A glutamate on a helix, flanked by a methionine, a proline and a nearby phenylalanine, marks this binding site on the 16S rRNA (guanine(966)-N(2))-methyltransferase RsmD from Coriobacteriaceae. The binder is a 120-residue nanobody.

Target sequence: MRIIGGEWRGRKIEEPRGRDVTRPTTDRVREACASMVLSAFDFDLDEVRVLDAFGGSGALGIEMLSRGARSLTTFEIDRNAARLITKNIESLCRDRARWRVVTGDVLASASRGRVPGGPFDLVLLDPPYAFGAMPVDELLQNLAQQGLLAPGAYALFEHAAADAGAHPAGFVTVREKRYGITSVDLLRWVGDDDGEGDSAGTDADNNDAATFQEDAHE

Starting nanobody: DVQLVESGGGLVQAGGSLRLSCAASGFPYRTLRDYWGRQAPGKGREWVSGISWDGDLDNYASSVKGRFTISRDNAKNTLYLQMNNLKPEDTALYYCARLETFKYLRELYWGQGTQVTVSS

Folding the sequences together gives this model.
Amino acid sequence: MRIIGGEWRGRKIEEPRGRDVTRPTTDRVREACASMVLSAFDFDLDEVRVLDAFGGSGALGIEMLSRGARSLTTFEIDRNAARLITKNIESLCRDRARWRVVTGDVLASASRGRVPGGPFDLVLLDPPYAFGAMPVDELLQNLAQQGLLAPGAYALFEHAAADAGAHPAGFVTVREKRYGITSVDLLRWVGDDDGEGDSAGTDADNNDAATFQEDAHE
Amino acid sequence: DVQLVESGGGLVQAGGSLRLSCAASGFPYRTLRDYWGRQAPGKGREWVSGISWDGDLDNYASSVKGRFTISRDNAKNTLYLQMNNLKPEDTALYYCARLETFKYLRELYWGQGTQVTVSS
């Protein structure tokens, strides 16, 4: 597998061996994910802290680093896969302060608030398809409750097109796109946009600022 | 055959309480977590609560925290959701889900749901 863009464009990374023959993420889907992320951050990832919650090969998280992300935290539950991800990143990125790989269960860590490298501006979610959206919803809400999402954070969720996406409270869907049997959803965290600014008695007809606050919550 | 069967839904007035049950059977692997989710009309499915197999790690969506309590009885292989101080916005189809593991593979299973309707 090759890095598609950024500083390490064309560099090879190794993929886990002996894994299921599930449909591999195509270059087309990875490029689409990168394009959505870049567009969401006005083509500047310099201040973006990334959580790759389901590391796999590490490819999408590494793509974000290659395109200039500030930092990457990658979770992978399989120790051999986590070791491979570490080897891949070490071969590309000499700045050890920009990345870390955690061997562990991201659901348990998020529930305890023990996810290093946050608060995150971007959460990447590419679990095995049989994993389903419910644990992804739980993960995102636990990250929010633990203060691990930056204001306006994005979540990028890759899932089977036949399955419903995730609809976590406090997130809005910014974009959905289908690529054959794969769907990619871009969600934005807006739960911190809940200001007390909906003043009771302010009024629909006399104050544009209060009206705009009301509209911003729709 | 794996099966999750919800019960205990119904019509209740705002401020009231209900207790949902989810009977599980036929699961061949080790359970990691159980969940309650819900789907209101015209909305996507939403996470409500999760609990680890040993019962030690339970969590809740912010909209239900302090009002809902998830629990499990491993002897009966049954998951519960105690819902107190119900509000009209809690009206939804409630379903349980179970995350099973076999080595590093994980799979989510779910039931068909039980309707909860909260009148004002």

Numbering is sequential along each chain and follows no antibody scheme. The glutamate is target Glu138, which initially meets binder Arg33, Tyr35, Trp47 and Asn59. All structures and effects described here come from computation, not from experiment. Each candidate is made from the template, the best design so far, and compared with it.

## Candidate 1: Asn59Ala

Binder Asn59, in CDR2, hydrogen-bonds to target Ser111 and Glu138. With alanine there, predicted binding is greatly reduced. No reliable binding arrangement emerges, plausibly because a methyl group cannot supply those bonds.

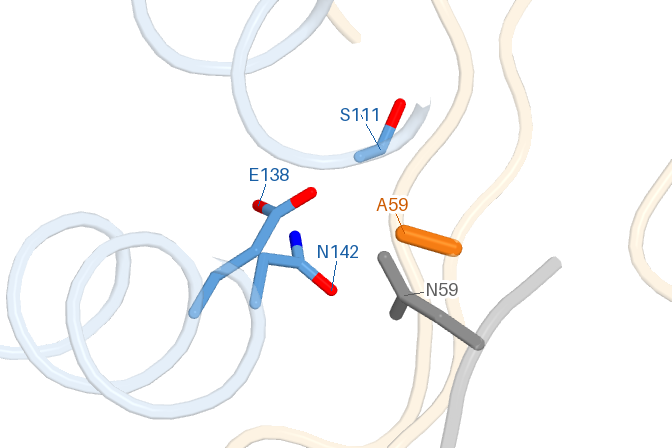
Asn59Ala, with the old side chain in gray, the new one in orange, and target Ser111, Glu138 and Asn142 in blue. In every panel, a dashed line is a polar contact in that particular model; only those that persist from model to model count as bonds in the text.

## Candidate 2: Asn59Leu/Leu99Trp/Leu105Asn

Two CDR3 residues change along with Asn59: Leu99, which rests on target Phe131, and Leu105, which grazes target Asp20. Computed binding goes down sharply. The complex cannot be modelled with confidence, and the three effects cannot be separated.

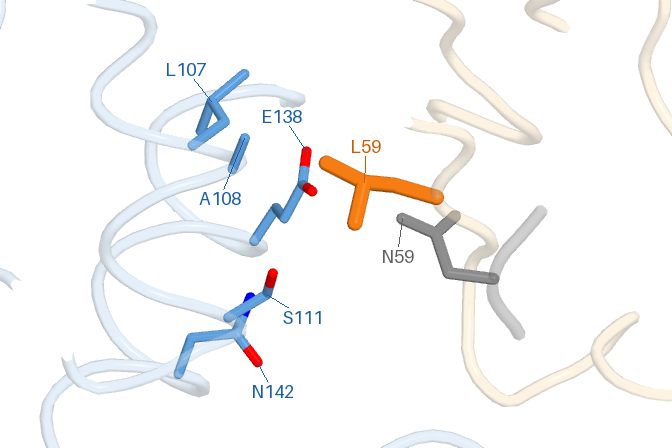
Asn59Leu near target Ser111, Glu138 and Asn142.

## Candidate 3: Tyr35His

Tyr35 in CDR1 lies against target Met134, Pro135 and Glu138 and hydrogen-bonds to the glutamate. The predicted effect of histidine is strongly negative. The binder's placement becomes uncertain; the smaller ring probably cannot both cover the nonpolar pair and reach the carboxylate.

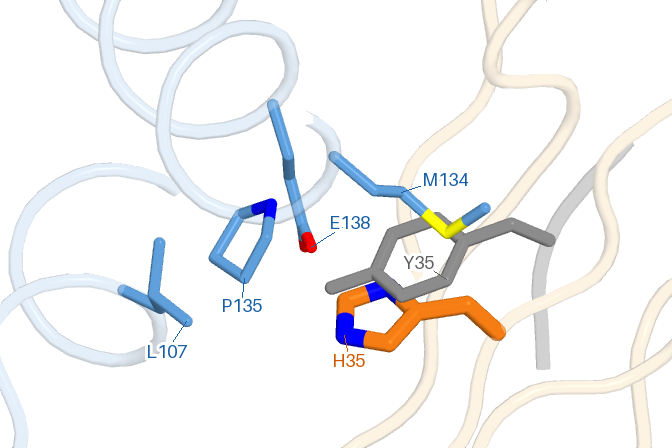
Tyr35His beside target Met134, Pro135 and Glu138.

## Candidate 4: Asn59Tyr

A large aromatic side chain replaces the amide that bonds to target Ser111 and Glu138. Predicted binding is much reduced, with no dependable structure. Tyrosine can hydrogen-bond, but its hydroxyl likely sits too far out to stand in for asparagine.

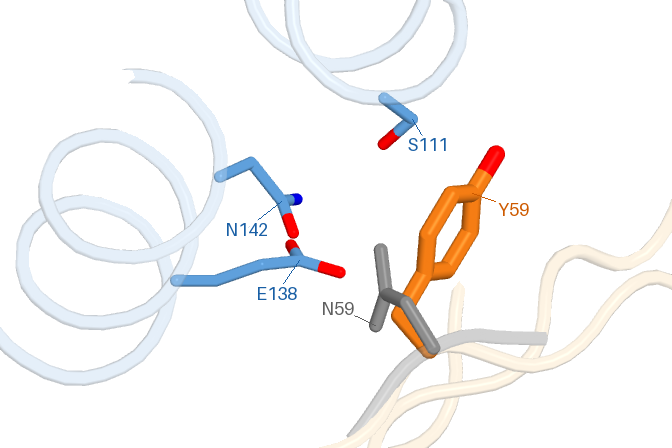
Asn59Tyr laid onto the template's pose, with target Ser111, Glu138 and Asn142.

## Candidate 5: Leu57Trp

Leu57 in CDR2 contacts target Ala108 and Arg112. With tryptophan, computed binding goes down. The ring sits on target Ser111 instead, and binder Asn59 trades its hydrogen bonds for ones to target Asn142 and Gln145. Binder Arg33 loses its packing against target Glu138. The bulk seems to disturb neighbouring contacts, at a cost that a new salt bridge from binder Arg106 to target Asp105 does not repay.

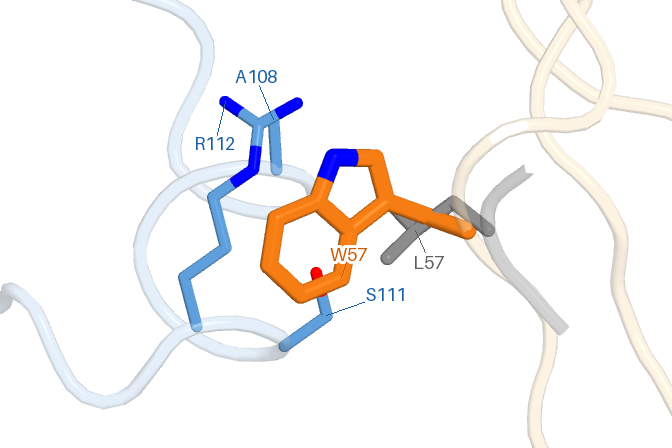
Leu57Trp with target Ala108, Ser111 and Arg112.

## Candidate 6: Gly50Tyr

Gly50 in CDR2 only brushes target Glu138. Tyrosine here has a large negative predicted effect. No trustworthy complex results, perhaps because there is no room for a ring.

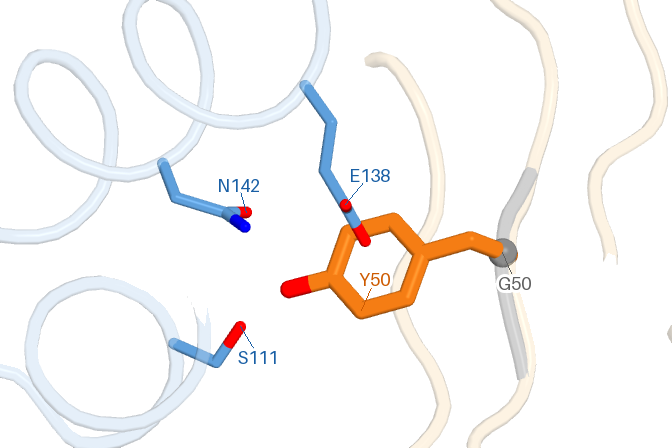
Gly50Tyr overlaid on the template's pose, near target Ser111, Glu138 and Asn142.

## Candidate 7: Tyr35Asn

A short amide replaces the ring that spans target Met134, Pro135 and Glu138. Computed binding drops steeply, and the binder finds no definite position. As with histidine, polarity alone appears unable to replace tyrosine's reach and surface.

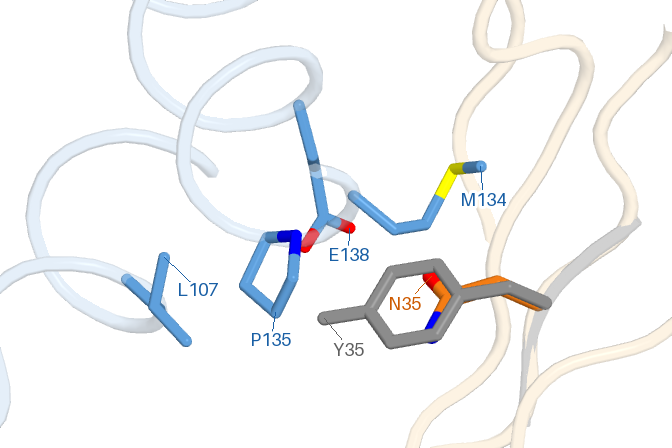
Tyr35Asn laid onto the template's pose, with target Met134, Pro135 and Glu138.

## Candidate 8: Glu107Asp

Glu107 in CDR3 leans on target Ala130; aspartate keeps its charge but is one carbon shorter. Predicted binding is greatly improved, and this candidate becomes the template. The aspartate hardly reaches Ala130, while binder Asn59 gains packing and a hydrogen bond with target Asn142. A subtle resettling may contribute, but the local contacts do not explain the gain.

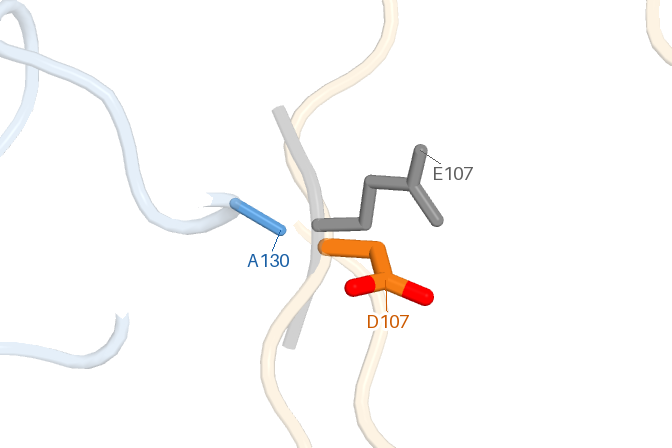
Glu107Asp beside target Ala130.

## Candidate 9: Gly50Gln

A flexible polar side chain goes where glycine skims target Glu138. The predicted effect is heavily negative, leaving no credible arrangement. Since glutamine and tyrosine fare alike, crowding is the likely cause.

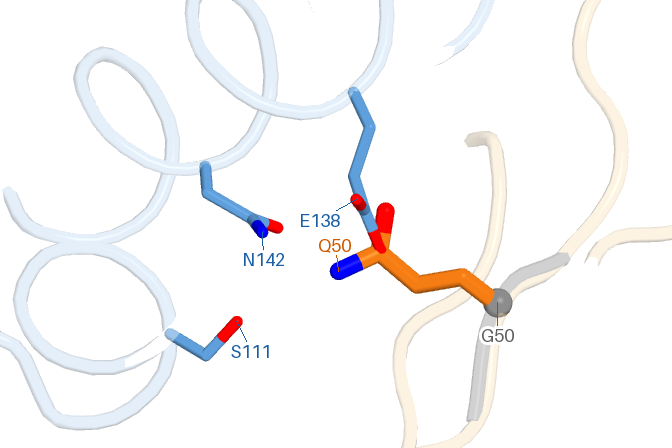
Gly50Gln overlaid on the template's pose, near target Ser111, Glu138 and Asn142.

## Candidate 10: Arg33Pro/Tyr35Asn/Arg106Gly

In the template, CDR1's Arg33 contacts target Leu107 and forms a salt bridge with target Glu138, which binder Tyr35 also bonds to. CDR3's Arg106 lies on target Ile77 and Phe131. Computed binding falls a long way, and the structure is uncertain. Tyr35Asn was damaging alone, so the cost of losing either arginine is unknown.

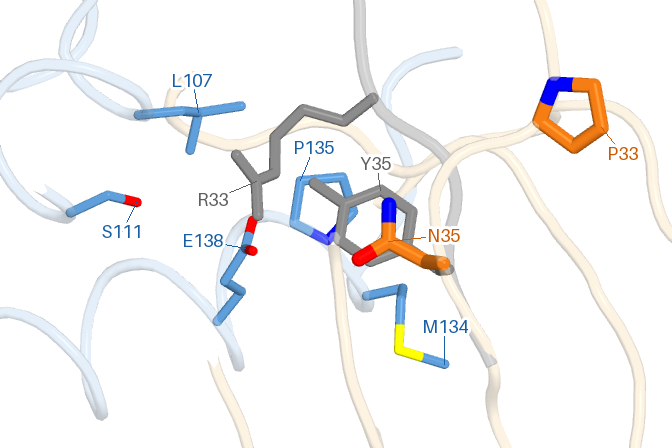
Tyr35Asn and Arg33Pro laid onto the template's pose, with target Leu107, Met134, Pro135 and Glu138.

## Candidate 11: Arg106Tyr

Binder Arg106 is charged, yet its target partners Ile77 and Phe131 are nonpolar. With tyrosine, computed binding goes up, and the substitution joins Glu107Asp in the template. The ring keeps both partners and adds target Pro128, suggesting that an aromatic face suits this patch. The gain comes even though binder Trp47 loses its contacts with target Asp137, and binder Asn59 its hydrogen bond to target Glu138.

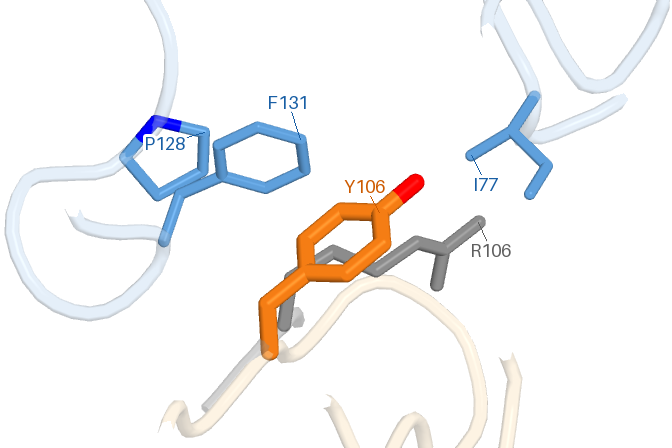
Arg106Tyr with target Ile77, Pro128 and Phe131.

## Candidate 12: Arg33Lys/Gly50Ile/Leu108Thr

Binder Arg33 pairs with target Glu138, which binder Gly50 just grazes. Leu108 in CDR3 contacts target Phe131 and Pro135 and makes a backbone-to-backbone hydrogen bond with target Ala130. Predicted binding is severely reduced, without a reliable complex. Crowding at position 50 would fit the earlier results, but any of the three may contribute.

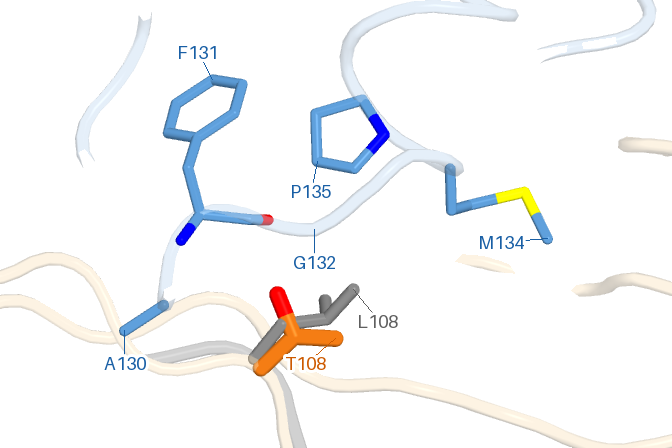
Leu108Thr overlaid on the template's pose, with target Ala130, Phe131 and Pro135.

## Candidate 13: Leu32Ile/Asp107Gly/Leu108Val

Leu32 in CDR1 lightly touches target Asp105 and Leu107. Binder Asp107 skims target Ala130, to which binder Leu108 is hydrogen-bonded. The predicted effect is strongly negative. The isoleucine brushes only Asp105, the glycine has no lasting contact, and the valine keeps only target Phe131. Binder Leu99 also loses target Pro135, so CDR3's hold probably loosens.

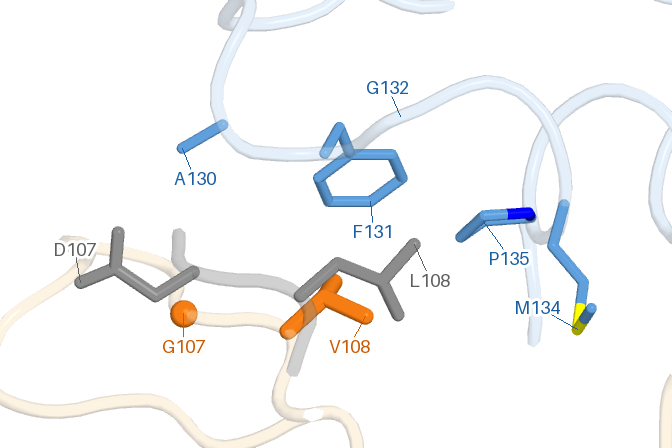
Leu108Val and Asp107Gly near target Ala130, Phe131 and Pro135.

## Candidate 14: Leu108Val

This substitution now comes alone, shortening the leucine that meets target Ala130, Phe131 and Pro135. Computed binding again goes down sharply. The nanobody sits differently, with valine against Ala130 and Phe131 but without the backbone bond or the Pro135 contact. Valine branches next to the backbone and may lack the reach to keep this segment seated.

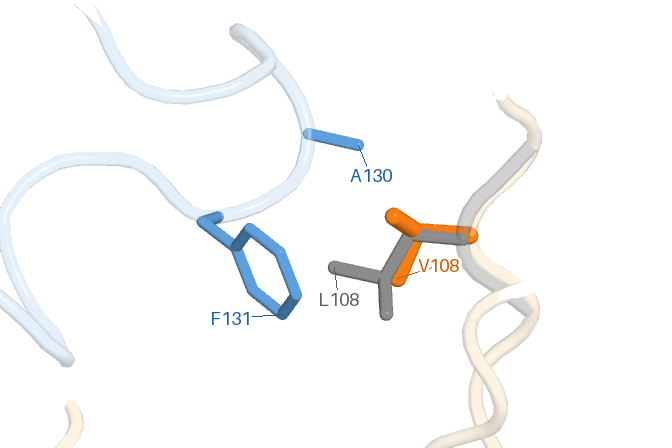
Leu108Val with target Ala130 and Phe131, the old binder laid onto the new pose.

## Candidate 15: Leu99Met

Leu99 in CDR3 nestles against target Phe131 and Pro135. With methionine, predicted binding is greatly reduced. The longer chain adds target Leu107, but the nanobody shifts. Binder Trp47 and Asn59 each regain a contact, while binder Tyr106 loses target Pro128 and binder Leu108 loses its backbone bond to target Ala130. CDR3's precise seating seems to matter more than the added contacts.

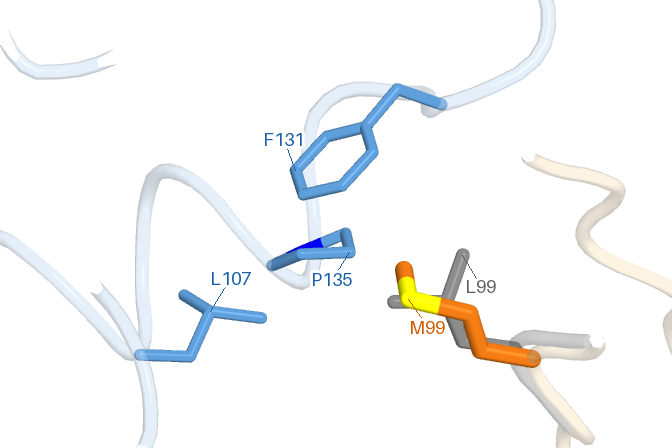
Leu99Met with target Leu107, Phe131 and Pro135.

## Candidate 16: Asp58Thr/Lys103Gly/Asp107Glu

Neither Asp58 in CDR2 nor Lys103 in CDR3 touches the target consistently, and binder Asp107 only skims target Ala130. The predicted effect is positive, and all three substitutions are kept. The threonine makes no stable contact, the glycine brushes target Ile77 and Asp78, and the restored glutamate rests on Ala130. Glycine may let the loop settle closer, but no substitution is isolated, and the contacts do not explain why glutamate is now accommodated.

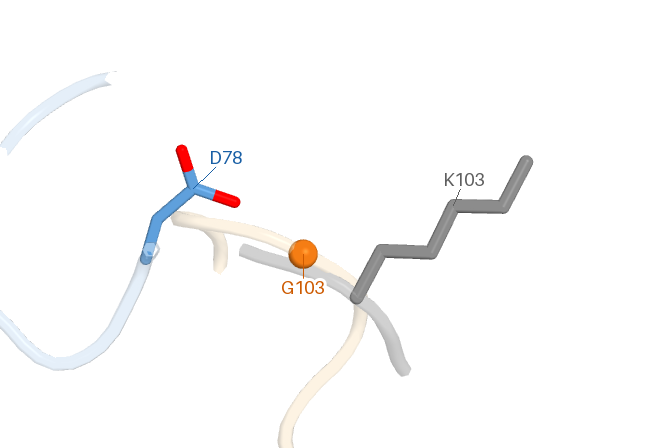
Lys103Gly beside target Asp78.

## The resulting design

Candidate 16 is the best overall. It differs from the start by Asp58Thr/Lys103Gly/Arg106Tyr, its predicted binding is greatly improved over the start, and its interface is modelled with confidence.

Final sequence: DVQLVESGGGLVQAGGSLRLSCAASGFPYRTLRDYWGRQAPGKGREWVSGISWDGDLTNYASSVKGRFTISRDNAKNTLYLQMNNLKPEDTALYYCARLETFGYLYELYWGQGTQVTVSS

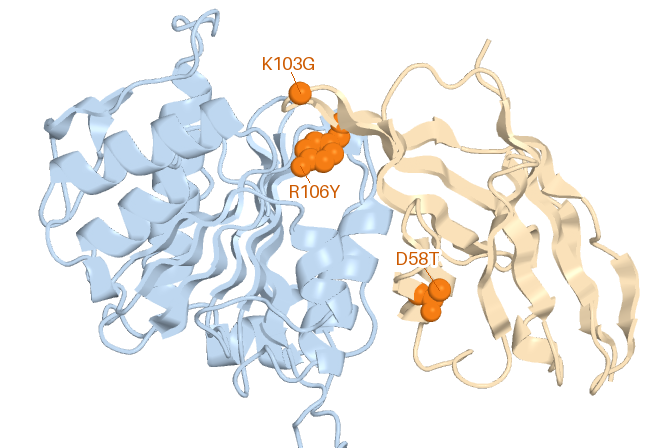
The whole final complex, with the target in pale blue, the binder in pale orange and the side chains that differ from the start as orange spheres.

## What this target wants

Around target Glu138, the predictions favor a binder with tyrosine at 35, which hydrogen-bonds to the glutamate while covering target Met134 and Pro135. Binder Arg33 supplies the salt bridge, though it is never varied alone. In CDR2 they favor glycine at 50, leucine over tryptophan at 57, and asparagine at 59, whose small amide bonds to target Ser111 and Asn142. Framework Trp47, Tyr95 and Trp110, all untested, surround target Met134.

Around target Phe131, the predictions favor binder leucines at 99 and 108, tyrosine at 106, and an intact backbone bond to target Ala130. Either acidic residue can serve at binder position 107, although aspartate wins the only direct comparison. They disfavor added bulk at 50, smaller side chains at 35, loss of the amide at 59, and even conservative swaps at 99 or 108 that move the nanobody.